Q: The target is a tautomerase cis-CaaD-like domain-containing protein from leotiomyceta: MPLWQIFHPPSTFTTPASKQALAADLTSIYTSAGLPAFYVVVHFIPVPGADTFVGGRPRSEDAGARPFVRFVADHIAVHVTPKNGDDDDVESVQKTTRVLDRVHAAIRPHVREQDCDWEVHIDETPRGLWAINGLVPPPFGSDAEKRWAELNRPVEWEEEQPE

The starting design is an 84-residue minibinder: SVEESFLYDLAKAARRYGFSDDAVAEVGSDFMFGGLDPRGDSAAEILRFFEAALRELRDRRFSQRNADELRRTIAELLRRARAQ

Here is the predicted structure of the unmutated complex.
Amino acid sequence: MPLWQIFHPPSTFTTPASKQALAADLTSIYTSAGLPAFYVVVHFIPVPGADTFVGGRPRSEDAGARPFVRFVADHIAVHVTPKNGDDDDVESVQKTTRVLDRVHAAIRPHVREQDCDWEVHIDETPRGLWAINGLVPPPFGSDAEKRWAELNRPVEWEEEQPE
Amino acid sequence: SVEESFLYDLAKAARRYGFSDDAVAEVGSDFMFGGLDPRGDSAAEILRFFEAALRELRDRRFSQRNADELRRTIAELLRRARAQ
Repeated sequence: MPLWQIFHPPSTFTTPASKQALAADLTSIYTSAGLPAFYVVVHFIPVPGADTFVGGRPRSEDAGARPFVRFVADHIAVHVTPKNGDDDDVESVQKTTRVLDRVHAAIRPHVREQDCDWEVHIDETPRGLWAINGLVPPPFGSDAEKRWAELNRPVEWEEEQPE
Repeated sequence: SVEESFLYDLAKAARRYGFSDDAVAEVGSDFMFGGLDPRGDSAAEILRFFEAALRELRDRRFSQRNADELRRTIAELLRRARAQ
């Protein structure tokens, strides 16, 4: 389940439509691969520019600074980095580059519209540290996950029996 | 979609051959982020992603016989997906 936290000055994303458009584009990253839409949670978290320090300086209008938007994503269970932590080989760099390219494509039109500076990073959380309504979420591409996607809500499920 | 149906069927096949849920998820991320294309990629190319996932997870249980059987299964799934 991706969690997106978007720390932004109140002067940006000032309308429900602007928030909806960005949230929809972020959701499309994951639903294009058949993940349930409800897995995608997006929070818009207002942070005054006077409370946002970059390089030790406030990003306030009074300081003449450009607005700054900080995106934090946590990708749960579906990861691109190696499980052993060795992520500097060519294949690993290509995978992380592809993730960032897809994320940039979703974000860039919106930050351009807001005329702001921005930064994004992606955390990864193990599947075993994840629950929805107290349920253990089903494995990627399972019958239960397909049913969760079709219903767009969690339901009780049982593990598939191996043949 | 073609991608969704293919991923679902691929995941079921891989689990039948004993791939862990983690290995299946590793390949799923490659489809999600554009590393694999069931309309253009071959069964051998897709199988290499499964082999890479096993290497990343340090899972040595996958044999050459199972690799050949999975490759043939992938080729059949690709033919079915492309016929739709």

How does it sit?

A: All structures and outcomes here are computed predictions, not measurements. The binder's first helix lies against target G34 and the F140 to K146 stretch. Its second sets M32 and F33 among largely hydrophobic side chains, and its third reaches target P82 and K83.

Q: The first step pairs R15->E in helix 1 with E26->N in helix 2. R15 hydrogen-bonds to the target's F140 backbone, while E26 grazes target H79 and K83. Worth it?

A: Probably not; predicted binding falls sharply. No reliable pose emerges. Losing the arginine's hydrogen bond may matter, but the two mutations cannot be separated.

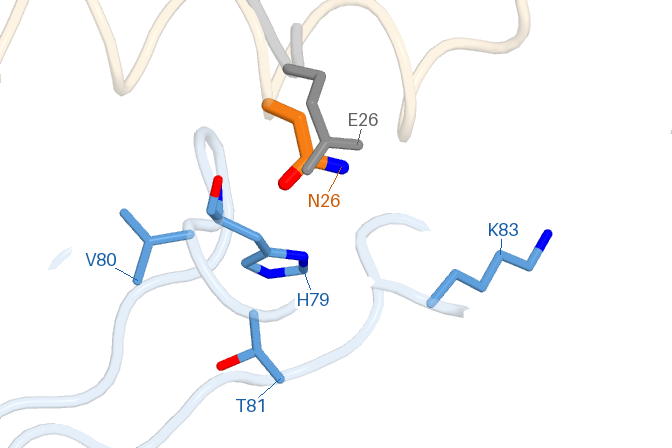
E26->N near target H79 and K83, with the old side chain gray, the new one orange and target residues blue. Here and below, any dashes link polar atoms that lie close in one sampled model; some don't hold up in repeat predictions, and the text doesn't count them.

Q: Assess whether E4->K damages binding. This helix 1 glutamate rests on target G34.

A: It doesn't; predicted binding is stable. Lysine keeps that contact and hydrogen-bonds to the target's T31 backbone, apparently to little benefit. The starting design stays.

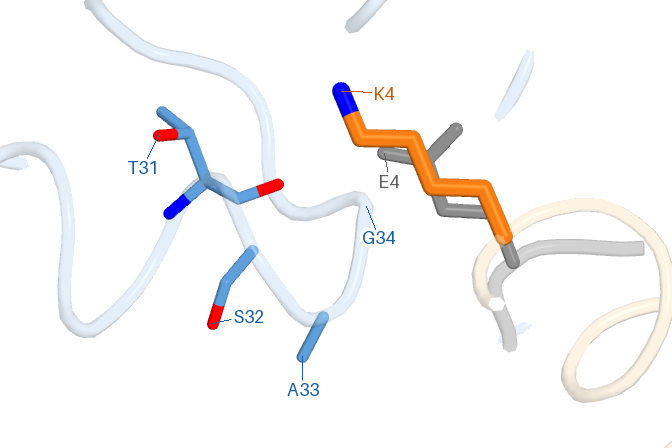
E4->K beside target T31 to G34.

Q: Binder E3 has no lasting contact, and E4 still meets target G34. True or false: with E3->L and E4->A, the design binds less well.

A: False; it is predicted to bind far better and becomes the best design so far. L3 settles on target A33, A4 skims the surface, and binder S1 hydrogen-bonds to the target's S32 backbone, although binder D30 loses its salt bridge to target R98. This uncharged patch plausibly prefers nonpolar neighbors to two glutamates.

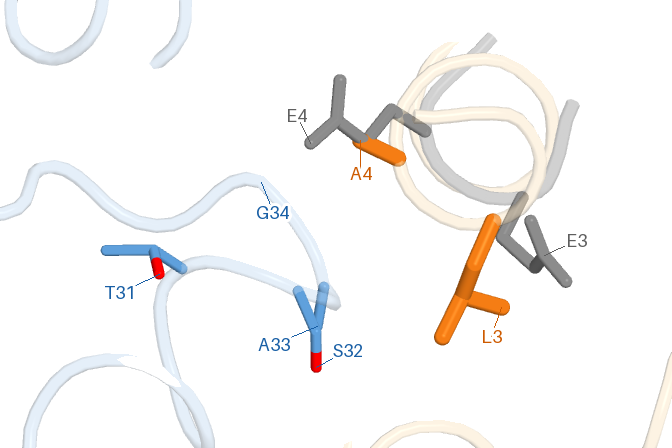
E3->L and E4->A beside target S32, A33 and G34.

Q: In helix 1, A11 sits against target G141. What does A11->H do to the strength of the complex?

A: It greatly weakens it in the prediction. Histidine reaches target G141 and S142, but its ring is probably too bulky so close to the loop.

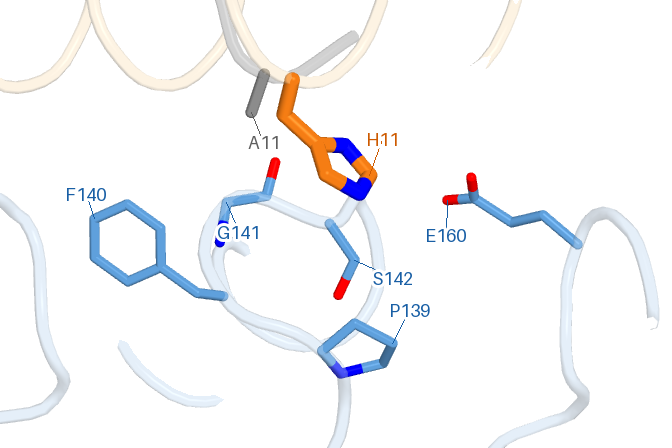
A11->H near target G141 and S142.

Q: Binder E26 brushes target H79 and K83, while loop residue G40 has no regular partner. If we swap in E26->S and G40->T, does the binder hold on differently?

A: Yes, it is expected to hold better, and both carry forward. S26 only grazes target H79 and K95, and T40 stays off the target, so the contacts leave the gain unexplained.

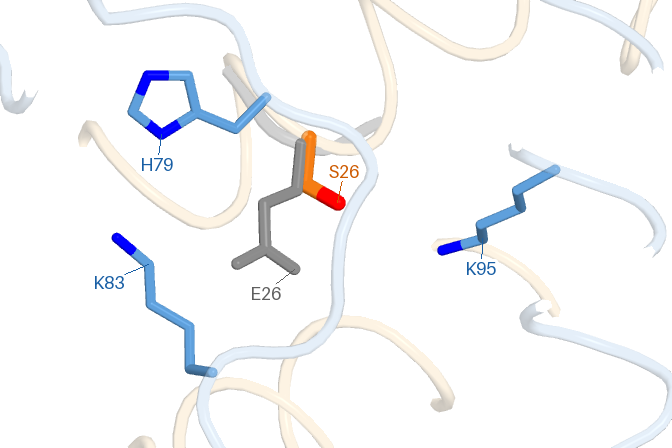
E26->S near target H79, K83 and K95.

Q: In helix 1, Y8 hydrogen-bonds to target D143 and leans on K146, while A11 meets target G141. Are Y8->R and A11->L worth making?

A: Probably not; a large loss is predicted. R8 forms a salt bridge with target D143 but sits near the positive K146. L11 presses on target F140 and G141, and binder L3 loses target A33. Charge repulsion and crowding could both contribute.

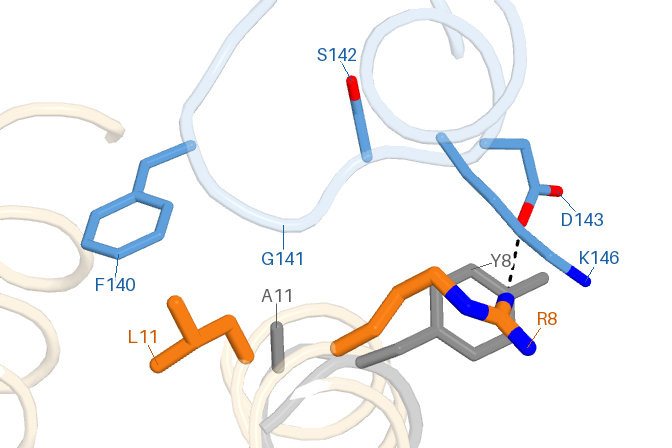
Y8->R and A11->L near target F140, G141, D143 and K146.

Q: Assess whether F62->P damages binding. F62 lies in a binder loop with no sustained target contact.

A: It doesn't; predicted binding improves, and the mutation is kept. Proline makes no sustained contact either. It might stiffen the loop, but the interface offers no explanation.

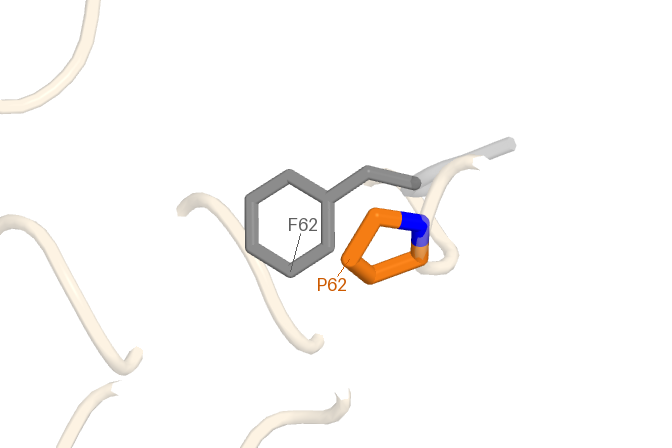
F62->P, with the old binder laid onto the new pose and no target residue close enough to draw.

Q: In helix 1, K12 now only brushes target D143, and the binder's loop residue G35 skims target R98. True or false: with K12->I and G35->L, binding falls below the best design so far.

A: True, it is predicted to bind less well. I12 remains marginal, L35 lies against target K95 and R98, and the binder's G34 backbone hydrogen-bonds to that arginine. Losing a charge near target D143 or a flexible glycine may outweigh these additions.

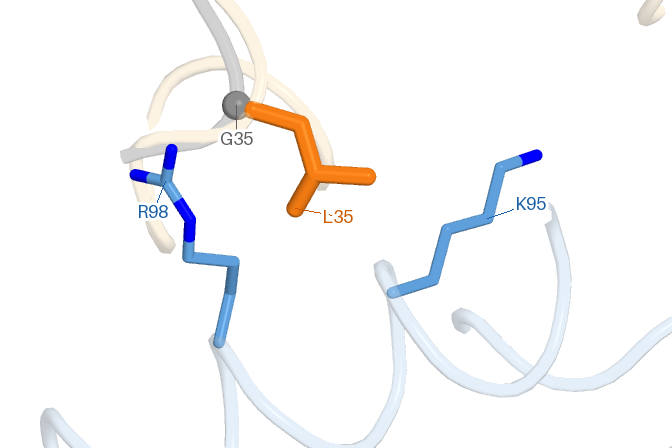
G35->L beside target K95 and R98.

Q: In helix 1, L7 touches target A33. In helix 2, F33 nestles among target I29, H75, V99 and R102. What do L7->F and F33->I do to the complex?

A: They weaken predicted binding severely, leaving no trustworthy pose. Isoleucine may underfill the ring's pocket, or phenylalanine may crowd position 7.

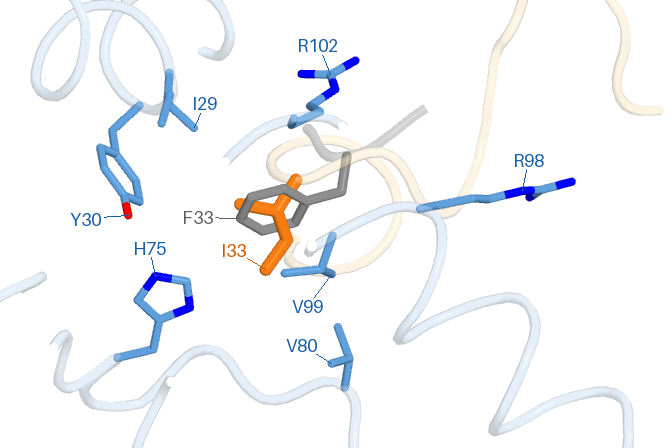
F33->I with target I29, H75, V99 and R102.

Q: M32 in helix 2 contacts target Y30, A33 and L35, whereas E51 in helix 3 has no stable target partner. With M32->I and E51->L swapped in, does the hold change?

A: Yes, the modelled hold loosens. I32 retains only target A33, and L51 stays out of contact, though binder S29 gains a hydrogen bond to the target's H79 backbone. The shorter, branched isoleucine probably lacks methionine's reach, but E51->L could also contribute.

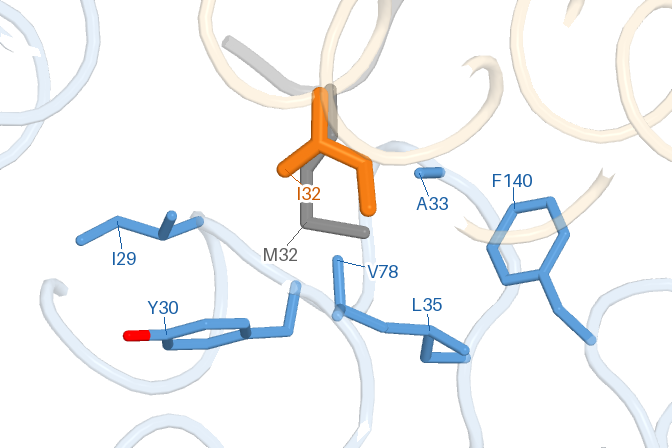
M32->I near target Y30, A33 and L35.

Q: Back to binder G35, lightly touching target R98. Is G35->D worth it?

A: Not for binding; no real change is expected, so glycine stays. Aspartate contacts target K95 and forms a salt bridge with R98, while binder D30 pairs with that lysine. Such bridges may barely repay the cost of shedding water.

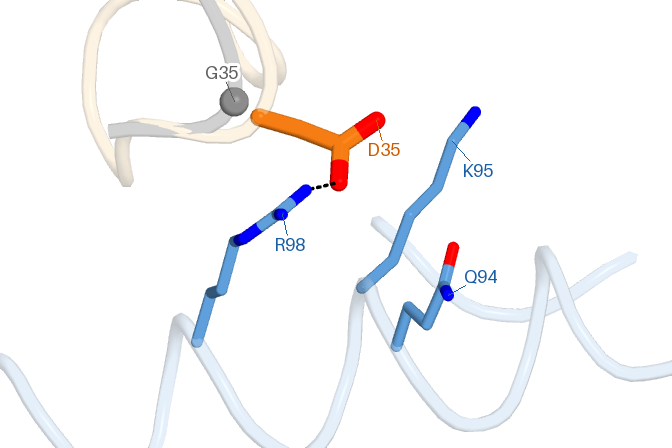
G35->D beside target K95 and R98.

Q: Assess whether Y8->F damages binding, given the tyrosine's hydrogen bond to target D143 and contact with K146.

A: It doesn't; computed binding is about level, and tyrosine is retained. Phenylalanine lies against target G141, D143 and K146 without that hydrogen bond, suggesting the hydroxyl is dispensable.

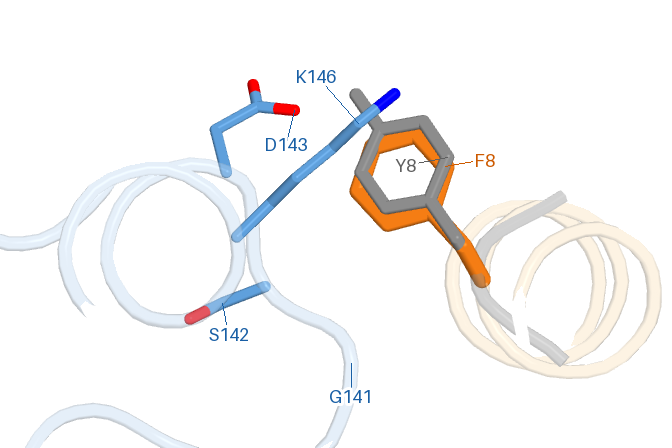
Y8->F near target G141, D143 and K146.

Q: True or false: with Y8->V replacing that same ring against target D143 and K146, the design binds less well.

A: True; predicted binding drops. Valine merely grazes target G141. Since phenylalanine is tolerated, the ring's reach and broad surface seem to be what counts.

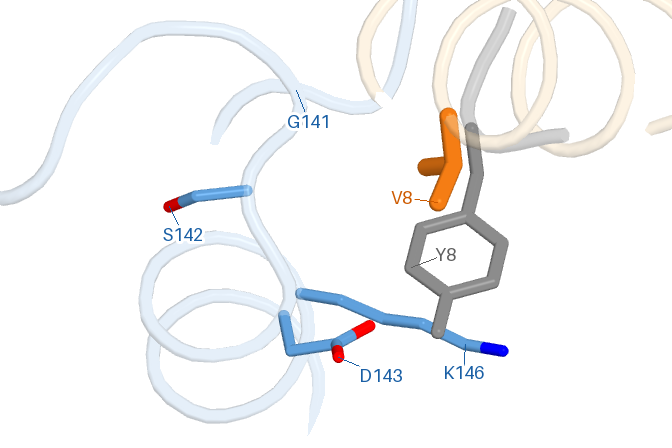
Y8->V near target G141, D143 and K146.

Q: S29 in helix 2 skims target V78, H79 and V80, and I46 in helix 3 has no consistent target contact. What does a step with S29->L and I46->L do to the complex?

A: It is predicted to weaken it. L29 engages those target residues more fully, L46 remains apart, and binder E56 sits near the like-charged target E91. Leucine might shift the binder's seating, but neither mutation is isolated.

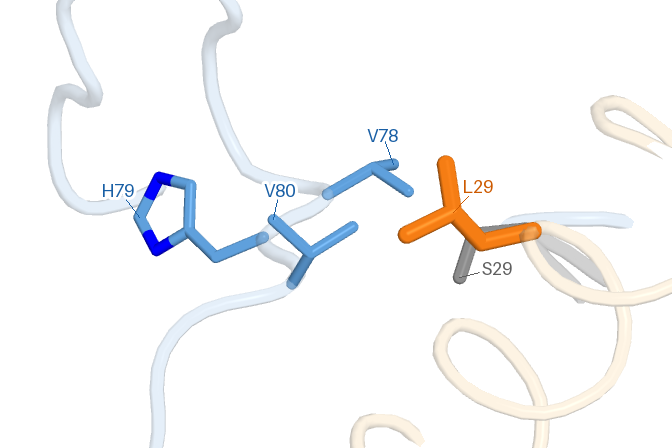
S29->L beside target V78, H79 and V80.

Q: Binder R15 bonds to the target's F140 backbone, and A25 in helix 2 brushes target A77 and F140. If we swap in R15->I and A25->W, does it hold differently?

A: Yes, its predicted hold is far weaker. I15 loses touch with the target, while W25 spreads over target M1, L35, A77, V78 and F140 and hydrogen-bonds to the A77 backbone. Both steps that remove R15 fare very poorly, hinting that it matters, though tryptophan's bulk may also hurt.

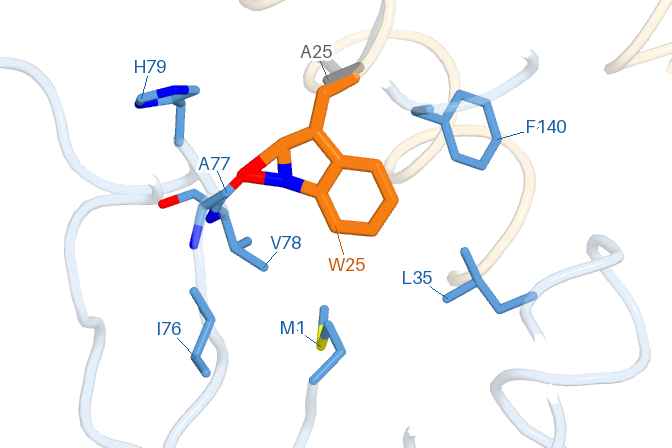
A25->W among target M1, L35, A77, V78 and F140.

Q: Which design ranks highest overall?

A: The one carrying E3->L, E4->A, E26->S, G40->T and F62->P, predicted to bind far better than the start: SVLASFLYDLAKAARRYGFSDDAVASVGSDFMFGGLDPRTDSAAEILRFFEAALRELRDRRPSQRNADELRRTIAELLRRARAQ

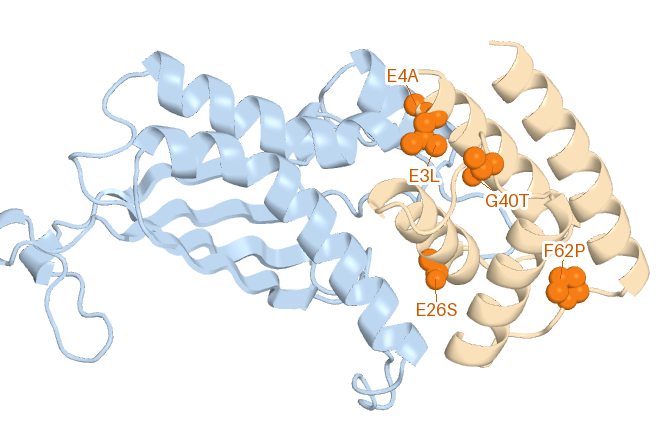
The final complex, with the target pale blue, the binder pale orange and side chains differing from the start as orange spheres.

Q: What does this target want from a binder?

A: The predictions favor nonpolar residues at binder positions 3 and 4 near target A33, an aromatic ring at 8, and a small residue at 11 against target G141. Paired mutations suggest, less firmly, keeping binder R15 for the target's F140 backbone, M32 for its hydrophobic reach and F33 for its pocket. Binder S26 with T40, and P62, are also favored, for unclear reasons.

They argue against bulk at binder position 11, possibly also at 25 and 29, and against trading the ring at 8 for a short side chain. Extra contacts or salt bridges alone do not ensure better predicted binding.